# Side-chain swaps in a minibinder against Hda

The target is the DnaA regulatory inactivator Hda.

Target sequence: MNQLGLPLALNTKMLWRNFSGDKNQQIIEFLANLFGQPSASVVYVYGGKSSGKTHLLQGCAFEALERSPRVVYLDFAQEMPDGILNGLEDNDWICIDNVNRLDENQQQELFDLYNRAAHTSVKLIVSGSVLPSELTLLKDLKTRLSLATIFCLESPDDKSKKDIIQQQMNERNLKIDRKIYDYLFKYYSRDLTDLLSAIDQLDEASLQQKNNITIPLFKQVLDI

Starting minibinder sequence: MRFADLPDEELEARARYAFDAVVENAAQGRREDAKTYWELFKRAVRILRSRGYPVEDLAGLVPPDEDLTDEDLEEIARRVRAA

Predicted starting complex, target first:
């Protein structure tokens, strides 16, 4: 009997329906096709900050969850317990975010997982900041990741960032004027991660003040 | 198999699993995980409704077309503790 409702630490704002950008559709189609494959697969995705790696991996984990309860998502930008990578090959789908952040012990654990997974049906999706050969990791691990199917995510331009933010607001049923995007870009940040975090803060604040989002509210919430 | 590919009875079982996972994660204070399983539940119910399958309000607390709020999650946890 499978354990009920294992914690995944996913963000419902990072579902694939919220993932904008036609440039990355090929990667989504490839990952979607993996769900039907019986053999083990390793995919490596890289890109800079705000390129959409975390969104892609979390969305992928959610789609995998529709097909199987045996799904794991781990973000190594966060502190993780020792040994968390041990025994994961019994899952159907494993997402490892921010492989560039692994310490030496965790690198060895991932290399061992990679080798054990080859004898299973598991799908292992790994993200990092750069190509595997450019990572500061154990040589054996870099060699294994270099044999994966590799995709590069491109960071969105300013227009695409505004479209992504608008889609996020629509999914939350928040009403926002386009002029607010220009205000945030001019006076707050052009970084997509910062902008999405600001939207999260506004979403929480607007629940107490109904659904009206205004520039004064932005100034109050963001202390600008 | 995607939910859309499952027969009605199997999809209903998947919906019940997802709802039970919402309750378990809410009881454990894992709010984002509870919301994740709620999204899965909503997807299953939407498909069952589109097929004309009789779908009762399995949650009893929140309509399956709406998102769970933090207040909904606190109420679920309170009811589990009281039972």
């Amino acid at each position: 009997m499978n354990q009920l409702g294992l914690p995944l630490a996913l963000n419902t704002k990072m579902l694939w329906r919220n993932f904008s950008g036609d440039k990355n559709q090929q990667i989504i189609e490839f990952l979607a096709n993996l769900f039907g494959q019986p053999s083990a697969s390793v995919v490596y995705v890289y890109g800079g900050k705000s390129s959409g790696k975390t969104h892609l991996l979390q969305g992928c984990a959610f789609e995998a969850l529709e097909r199987s309860p045996r799904v794991v998502y781990l973000d190594f930008a966060q502190e993780m317990p020792d040994g968390i990578l041990n025994g994961l090959e019994d899952n159907d789908w494993i997402c490892i975010d921010n492989v560039n952040r692994l310490d030496e012990n965790q690198q060895q654990e991932l290399f061992d997982l990679y080798n054990r997974a080859a004898h299973t049906s598991v799908k292992l999706i790994v993200s990092g900041s750069v190509l595997p050969s450019e990572l500061t990791l154990l040589k054996d691990l870099k060699t294994r990741l270099s044999l994966a199917t590799i995709f590069c995510l491109e960071s969105p331009d300013d227009k695409s960032k505004k479209d992504i933010i608008q889609q996020q607001m629509n999914e939350r049923n928040l009403k926002i004027d386009r002029k607010i995007y220009d205000y945030l870009f001019k006076y707050y940040s052009r970084d997509l991660t910062d902008l999405l975090s600001a939207i999260d803060q506004l979403d929480e604040a607007s629940l107490q003040q109904k659904n009206n989002i205004t520039i004064p509210l932005f100034k109050q919430v963001l202390d600008i | 198999m995607r939910f859309a590919d499952l027969p009605d009875e199997e999809l209903e079982a998947r919906a019940r699993y997802a709802f039970d996972a919402v309750v378990e994660n809410a009881a454990q204070g894992r709010r984002e995980d509870a919301k994740t399983y709620w999204e899965l539940f909503k997807r299953a119910v939407r498909i069952l409704r589109s097929r004309g399958y009789p779908v009762e309000d399995l949650a009893g607390l929140v309509p399956p077309d709406e998102d769970l709020t933090d207040e909904d999650l606190e109420e679920i946890a309170r009811r589990v503790r009281a039972a």

All structures and binding outcomes here are computed predictions, not measurements.

## 1. D to W at position 33

The first candidate swaps D to W at position 33 of the binder, and is predicted to destabilize the complex severely. In the starting design, D33 sits in helix 2 and hydrogen bonds to the backbone of Hda's L8 and A9, in a loop near the target's N terminus. With tryptophan there, the binder cannot be placed reliably on the target.

A short carboxylate is a good partner for exposed backbone NH groups, whereas an indole is bulky and cannot accept the same bonds. Either difference could be responsible. The starting design remains the parent, on which the next swap is made.

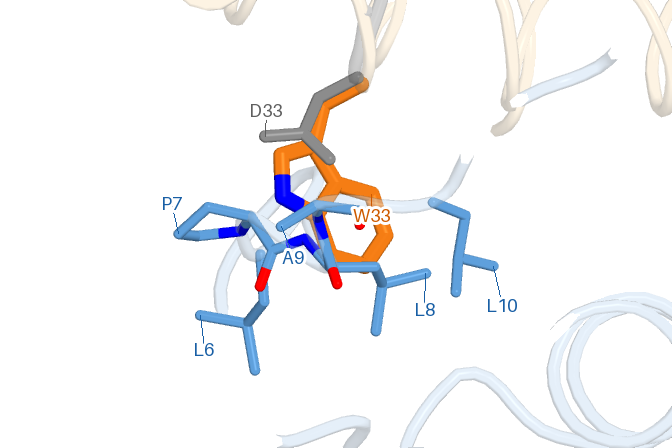
D to W at position 33, laid onto the parent's pose, with the old side chain in gray, the new one in orange, and Hda's L6, P7, L8, A9 and L10 in blue. These views use one predicted model apiece and draw its polar contacts as dashes; some don't hold up in repeat predictions, and the text doesn't count them.

## 2. E to Q at position 39

Swapping E to Q at position 39 is predicted to be harmful. The parent's E39, further along helix 2, lies against Hda's T12, L15 and F62 and forms a salt bridge with its R17. Glutamine still reaches T12 and F62, but loses both L15 and the salt bridge. Because the two side chains are nearly the same shape, the missing charge is the likeliest cause, and glutamate stays.

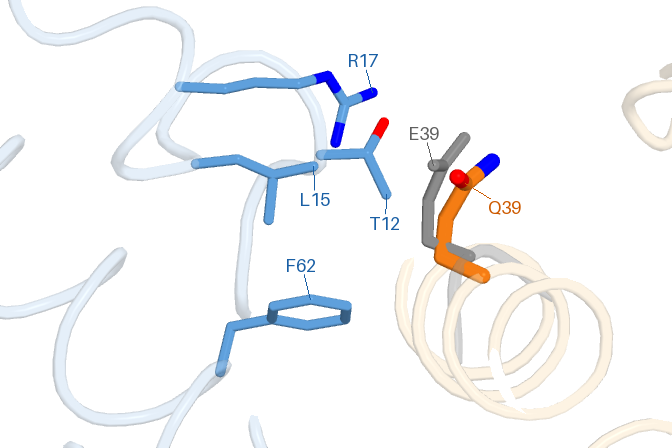
E to Q at position 39, beside Hda's T12, L15, R17 and F62.

## 3. Swaps at positions 20, 30, 32 and 40

This candidate combines D to M at position 20, R to W at position 30, E to F at position 32 and L to N at position 40. Together they are predicted to be very harmful, and no dependable binding arrangement emerges.

In the parent, D20 in helix 1 has no lasting contact with the target, loop residue R30 rests on Hda's P7, and E32 in helix 2 grazes Hda's L10, N11 and T12. The binder's L40 sits against the target's helical L65 and E66. Putting a polar asparagine in place of that leucine is a plausible way to spoil the packing, but the effects of the four swaps cannot be separated. None is kept.

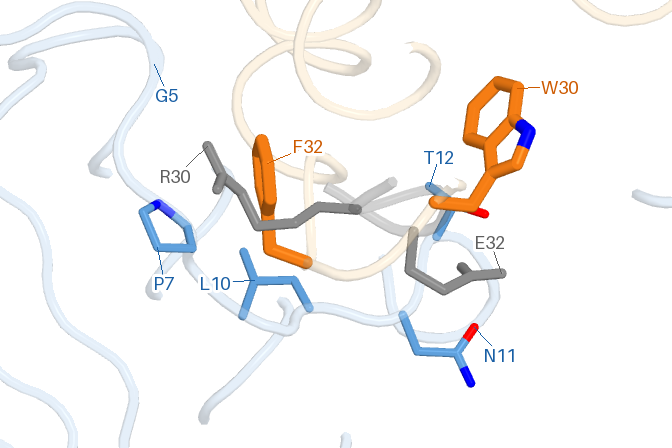
E to F at position 32 and R to W at position 30, laid onto the parent's pose near Hda's G5, P7, L10, N11 and T12.

## 4. D to F at position 33

A swap of D to F at position 33 is predicted to destabilize the complex greatly. The aspartate's hydrogen bonds to the backbone of Hda's L8 and A9 are given up, and the binder's position again becomes uncertain. Phenylalanine is smaller than tryptophan, but its ring has no polar atoms to offer that backbone, which may be why it also fares badly. The parent is unchanged.

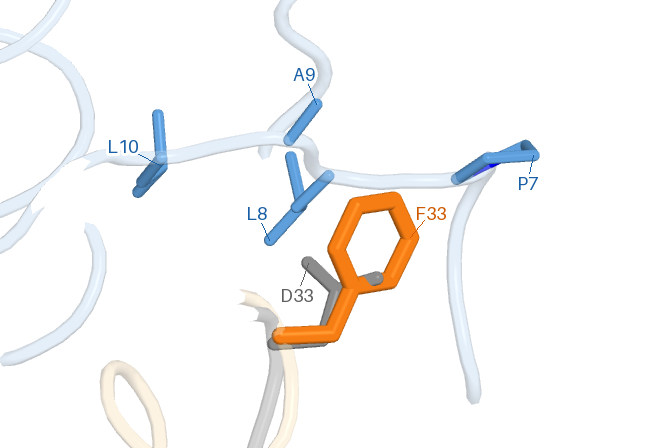
D to F at position 33, with Hda's P7, L8, A9 and L10.

## 5. E to K at position 32

Changing E to K at position 32 is predicted to stabilize the complex. Where the glutamate only brushes Hda's L10, N11 and T12, the lysine settles against its A9. Nearby, the binder's T36 loses its contact with Hda's L10, evidently at a tolerable cost.

Lysine's long aliphatic stem may suit the small hydrophobic surface of the alanine. The charge reversal could also contribute, although no new salt bridge appears. This candidate becomes the parent, and K32 is carried forward.

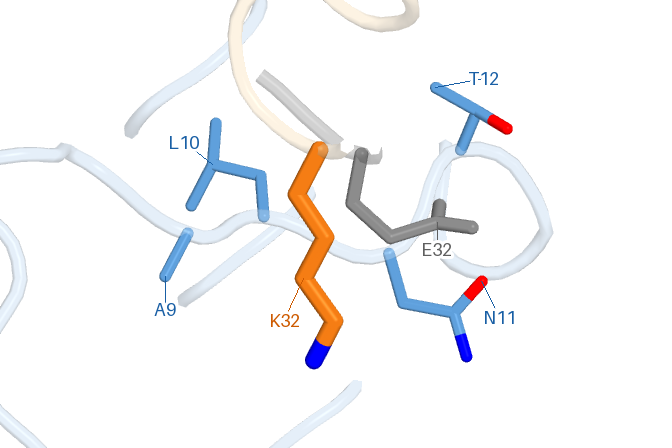
E to K at position 32, alongside Hda's A9, L10, N11 and T12.

## 6. E to A at position 39

On the new parent, E to A at position 39 is predicted to be strongly harmful. Here the glutamate contacts Hda's T12 and F62 and pairs with its R17, while the alanine version has no trustworthy docked structure. Glutamine at this position removes the charge but preserves some packing. Alanine removes the reach as well, so the larger penalty suggests that the length of the side chain matters too. E39 is retained.

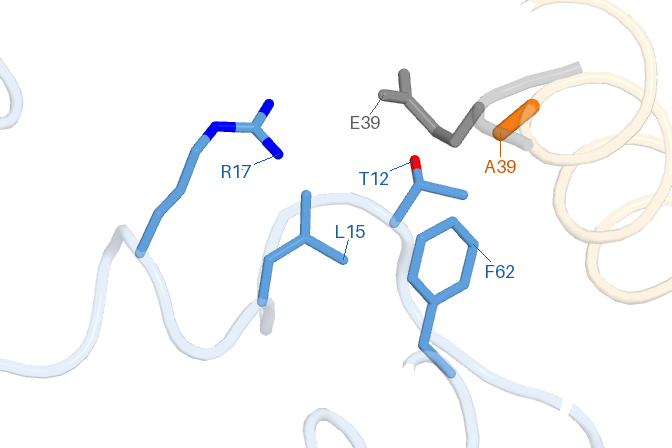
E to A at position 39, facing Hda's T12, L15, R17 and F62.

## 7. E to W at position 24

The swap of E to W at position 24 is predicted to destabilize the complex sharply. In the parent, this helix 1 glutamate makes no persistent contact with Hda, yet the tryptophan candidate cannot be docked with confidence. The contacts do not explain the result. A large ring might disturb the binder's own helices or crowd the target's N terminus, but that is conjecture. The swap is dropped.

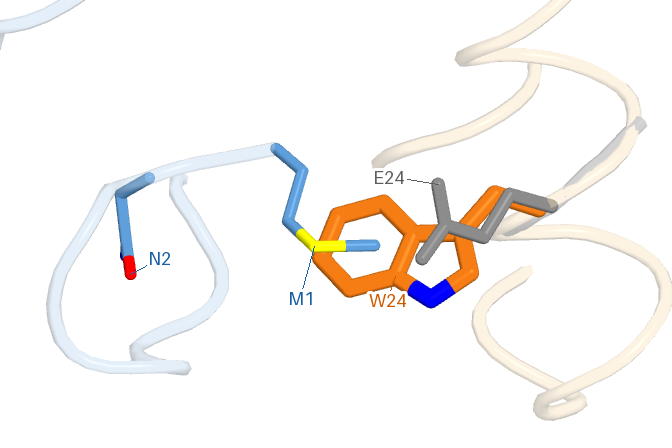
E to W at position 24, laid onto the parent's pose, with Hda's M1 and N2.

## 8. R to V at position 43

With R to V at position 43, the prediction is a large destabilization of the complex. The parent's R43 extends from helix 2 to a helix of Hda, lying against F62 and forming salt bridges with E63 and E66. Valine, short and uncharged, manages only a glancing contact with E66.

The changes spread. The binder's F3 loses its backbone hydrogen bond to Hda's E66, its Y37 leaves Hda's L65, and its E39 no longer pairs with Hda's R17. New hydrogen bonds from binder R14 and T36 to the backbone of target L65 and L10, respectively, do not compensate, nor does renewed packing on L10. The arginine probably helps hold this whole face in register, and it stays.

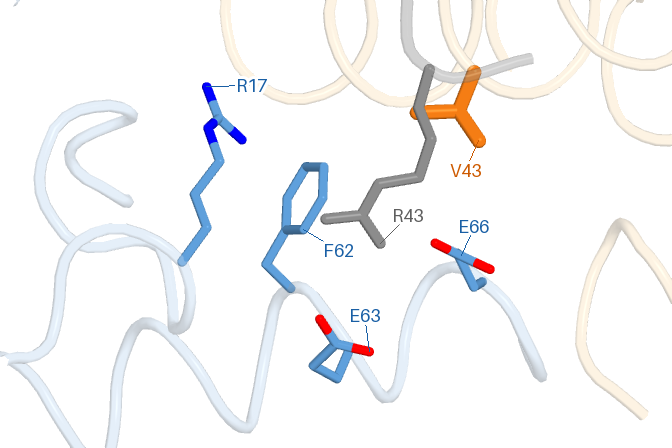
R to V at position 43, with Hda's R17, F62, E63 and E66.

## 9. R to Y at position 30

Swapping R to Y at position 30 is predicted to be harmless, with no clear gain either. In this parent, the loop arginine hydrogen bonds to the backbone of Hda's G5. Tyrosine instead lies against Hda's M1 and P7. Aromatic rings often pair well with methionine and proline, so a polar contact seems to be traded for a nonpolar one of similar worth. The parent keeps R30.

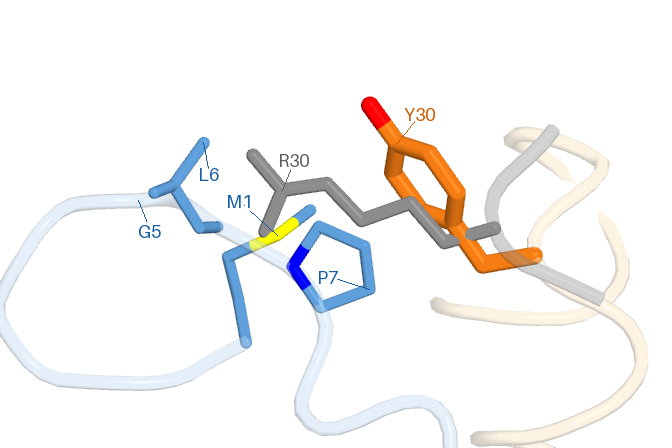
R to Y at position 30, near Hda's M1, G5, L6 and P7.

## 10. Swaps at positions 17, 25, 28 and 35

This candidate combines Y to A at position 17, N to H at position 25, Q to A at position 28 and K to R at position 35. The set is predicted to be helpful.

Little changes at the interface. In helix 1, the binder gives up a faint contact between Y17 and Hda's P69, gains an equally faint one between H25 and Hda's M1, and has no steady partner at position 28 before or after. In helix 2, R35 skims Hda's T12 just as the lysine does. These contacts do not account for the gain. Alanine favors helices, so a steadier helix 1 is one possibility, but no single swap can take the credit. All four pass into the new parent.

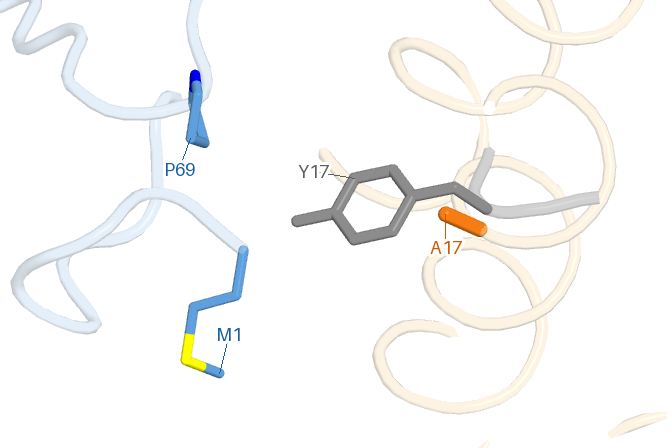
Y to A at position 17, with Hda's M1 and P69.

## 11. D to M at position 33

Changing D to M at position 33 is predicted to be very harmful. The parent's aspartate touches Hda's P7 and hydrogen bonds to the backbone of L8 and A9. Methionine stays against L8 and A9, but without those bonds. The binder's T36 also shifts from Hda's F62 to its L10, where it packs and bonds to the backbone, and binder E39 loses contact with target L15.

Even a flexible side chain that fits beside this loop does poorly, which points to the lost hydrogen bonds as a common problem at position 33. The swap is not kept.

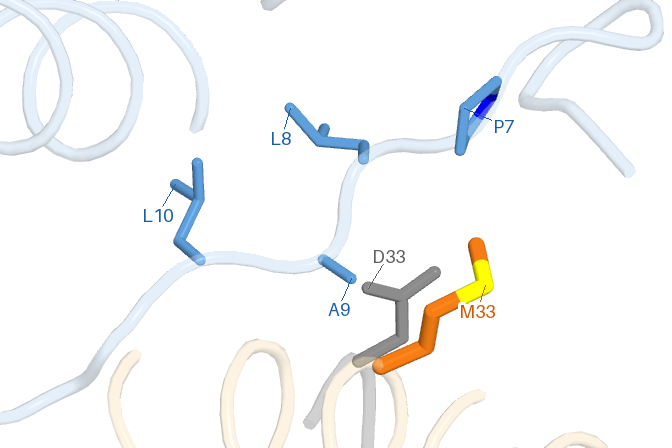
D to M at position 33, beside Hda's P7, L8, A9 and L10.

## 12. F to K at position 19

The swap of F to K at position 19 is predicted to stabilize the complex. Neither residue at this helix 1 position makes a sustained contact with Hda. The only interface change is that the binder's R43 stops packing against the target's F62, which offers no explanation for an improvement. Lysine may act indirectly, through the binder's fold or its overall charge. This candidate takes over as the parent, adding K19 to the earlier swaps.

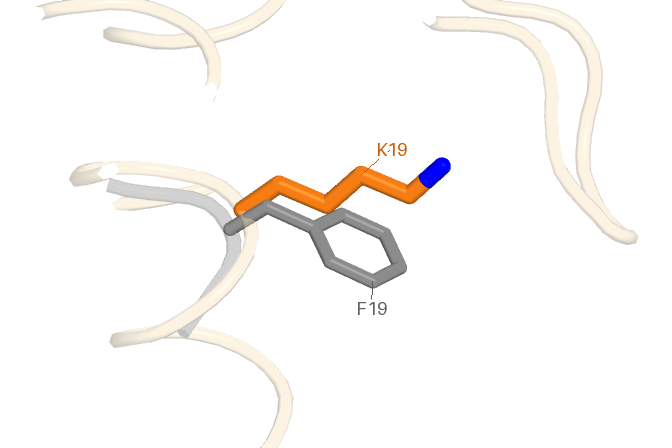
F to K at position 19, with no Hda residue close enough to be drawn.

## 13. E to M at position 39

Swapping E to M at position 39 is predicted to destabilize the complex substantially. In the current parent, E39 touches Hda's T12 and F62, without a steady salt bridge to R17. Methionine keeps both contacts and adds Hda's L15, but its neighbors suffer. The binder's R43 loses its salt bridge to Hda's E63 and sits close to the like-charged R17, while binder L40 comes away from target F62.

A reasonable inference is that the glutamate's negative charge eases repulsion between the two arginines even when it forms no direct bridge. That would also fit the losses with glutamine and alanine. The parent stands.

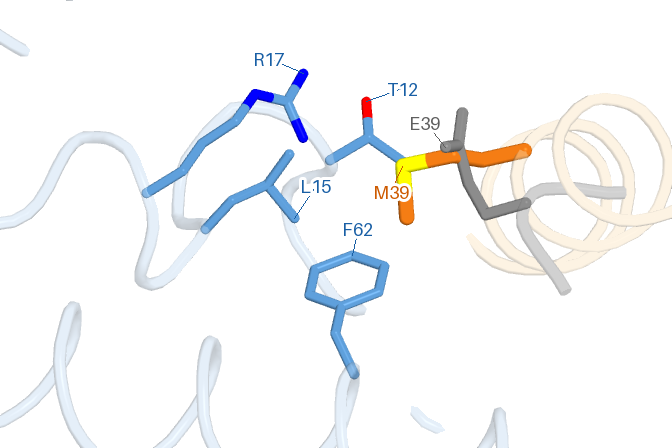
E to M at position 39, among Hda's T12, L15, R17 and F62.

## 14. D to W at position 33

Made again on the current parent, D to W at position 33 is predicted to be severely harmful. This time the tryptophan has a defined place, spreading across Hda's L6, P7, L8 and A9, but the backbone hydrogen bonds to L8 and A9 are gone. As with methionine, binder T36 leaves target F62 to pack and hydrogen bond at L10. Binder R43 also regains its contact with F62. Broader packing apparently cannot replace the aspartate's polar bonds, and D33 remains.

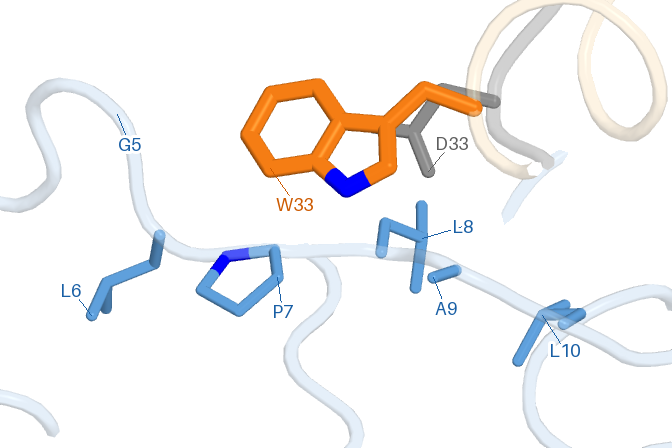
D to W at position 33, along Hda's G5, L6, P7, L8, A9 and L10.

## 15. Swaps at positions 3, 33, 36 and 37

This candidate combines F to L at position 3, D to Y at position 33, T to I at position 36 and Y to W at position 37. The combination is predicted to destabilize the complex greatly, leaving no reliable bound arrangement.

All four positions touch the target in the parent. F3, in the binder's opening loop, lies against Hda's E66 and makes a backbone hydrogen bond to it. In helix 2, D33 holds the target's loop, while T36 and Y37 meet Hda's F62 and L65, respectively. Losing D33 could be enough, given the single swaps there, so the other three cannot be judged individually. None is carried forward.

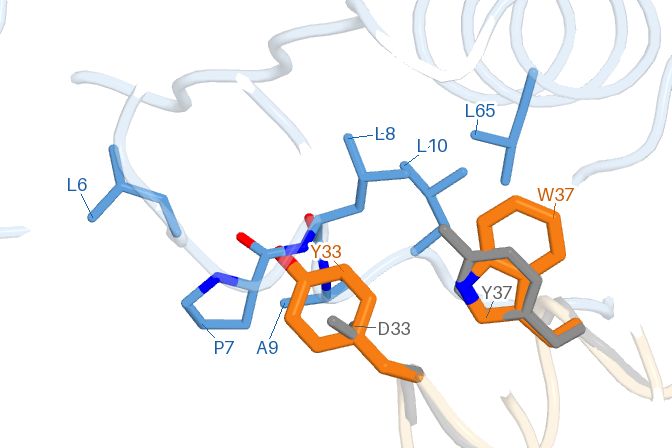
D to Y at position 33 and Y to W at position 37, laid onto the parent's pose, with Hda's L6 through L10 and L65.

## 16. R to L at position 43

A swap of R to L at position 43 is predicted to be highly harmful. The arginine's salt bridges to Hda's E63 and E66 give way to simple packing against E66. Leucine makes firmer contact than valine does, yet both fare very badly, suggesting that this acidic patch needs a positive charge more than a hydrophobic neighbor. R43 stays.

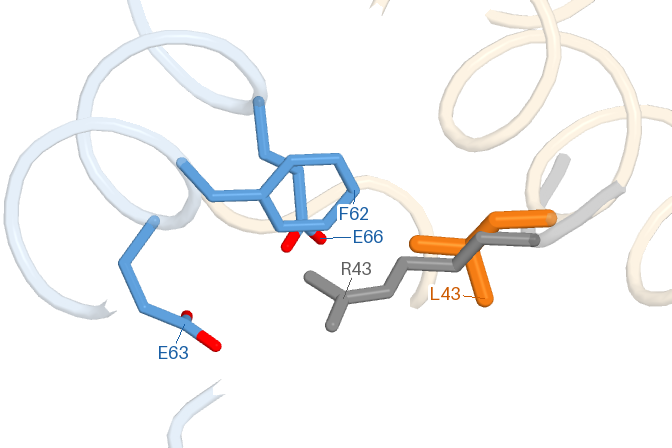
R to L at position 43, opposite Hda's F62, E63 and E66.

## The final design and what Hda wants

The best design is candidate 12, whose complex is confidently modelled and predicted to be far more stable than the starting one. It carries A17, K19, H25, A28, K32 and R35.

Final sequence: MRFADLPDEELEARARAAKDAVVEHAAAGRRKDARTYWELFKRAVRILRSRGYPVEDLAGLVPPDEDLTDEDLEEIARRVRAA

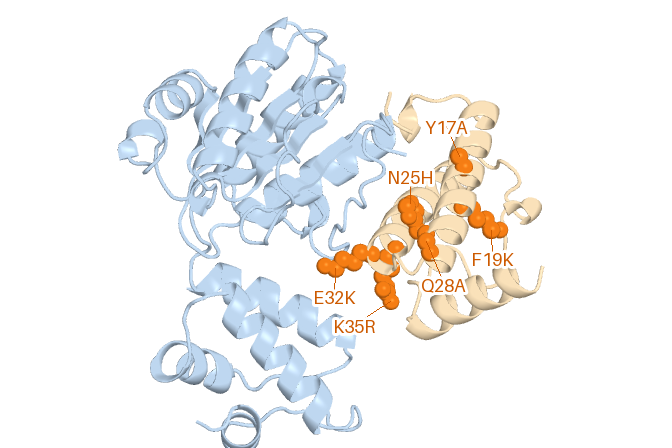
The whole final complex, with Hda in pale blue, the binder in pale orange, and the side chains that differ from the start as orange spheres.

The predictions favor a binder that presents three charged side chains along helix 2. Position 33 wants a short hydrogen bond acceptor, aspartate, for the backbone of Hda's L8 and A9. Position 39 wants glutamate, long enough to reach Hda's T12 and F62 and negatively charged near its R17. Position 43 wants arginine, to pair with Hda's E63 and E66.

Around these, the binder's T36, Y37 and L40 cover the target's F62, L65 and E66, and its F3 and R14 add hydrogen bonds at E66, though none of these is tested alone. At the target's N-terminal loop, binder position 30 accepts arginine or tyrosine, and position 32 does better with lysine than with glutamate.

The predicted gains all come from the rim of the interface or beyond it, although tryptophan at position 24 shows that such sites are not automatically safe. What the predictions most consistently disfavor is trading D33, E39 or R43 for a hydrophobic side chain, even one that touches more of the target.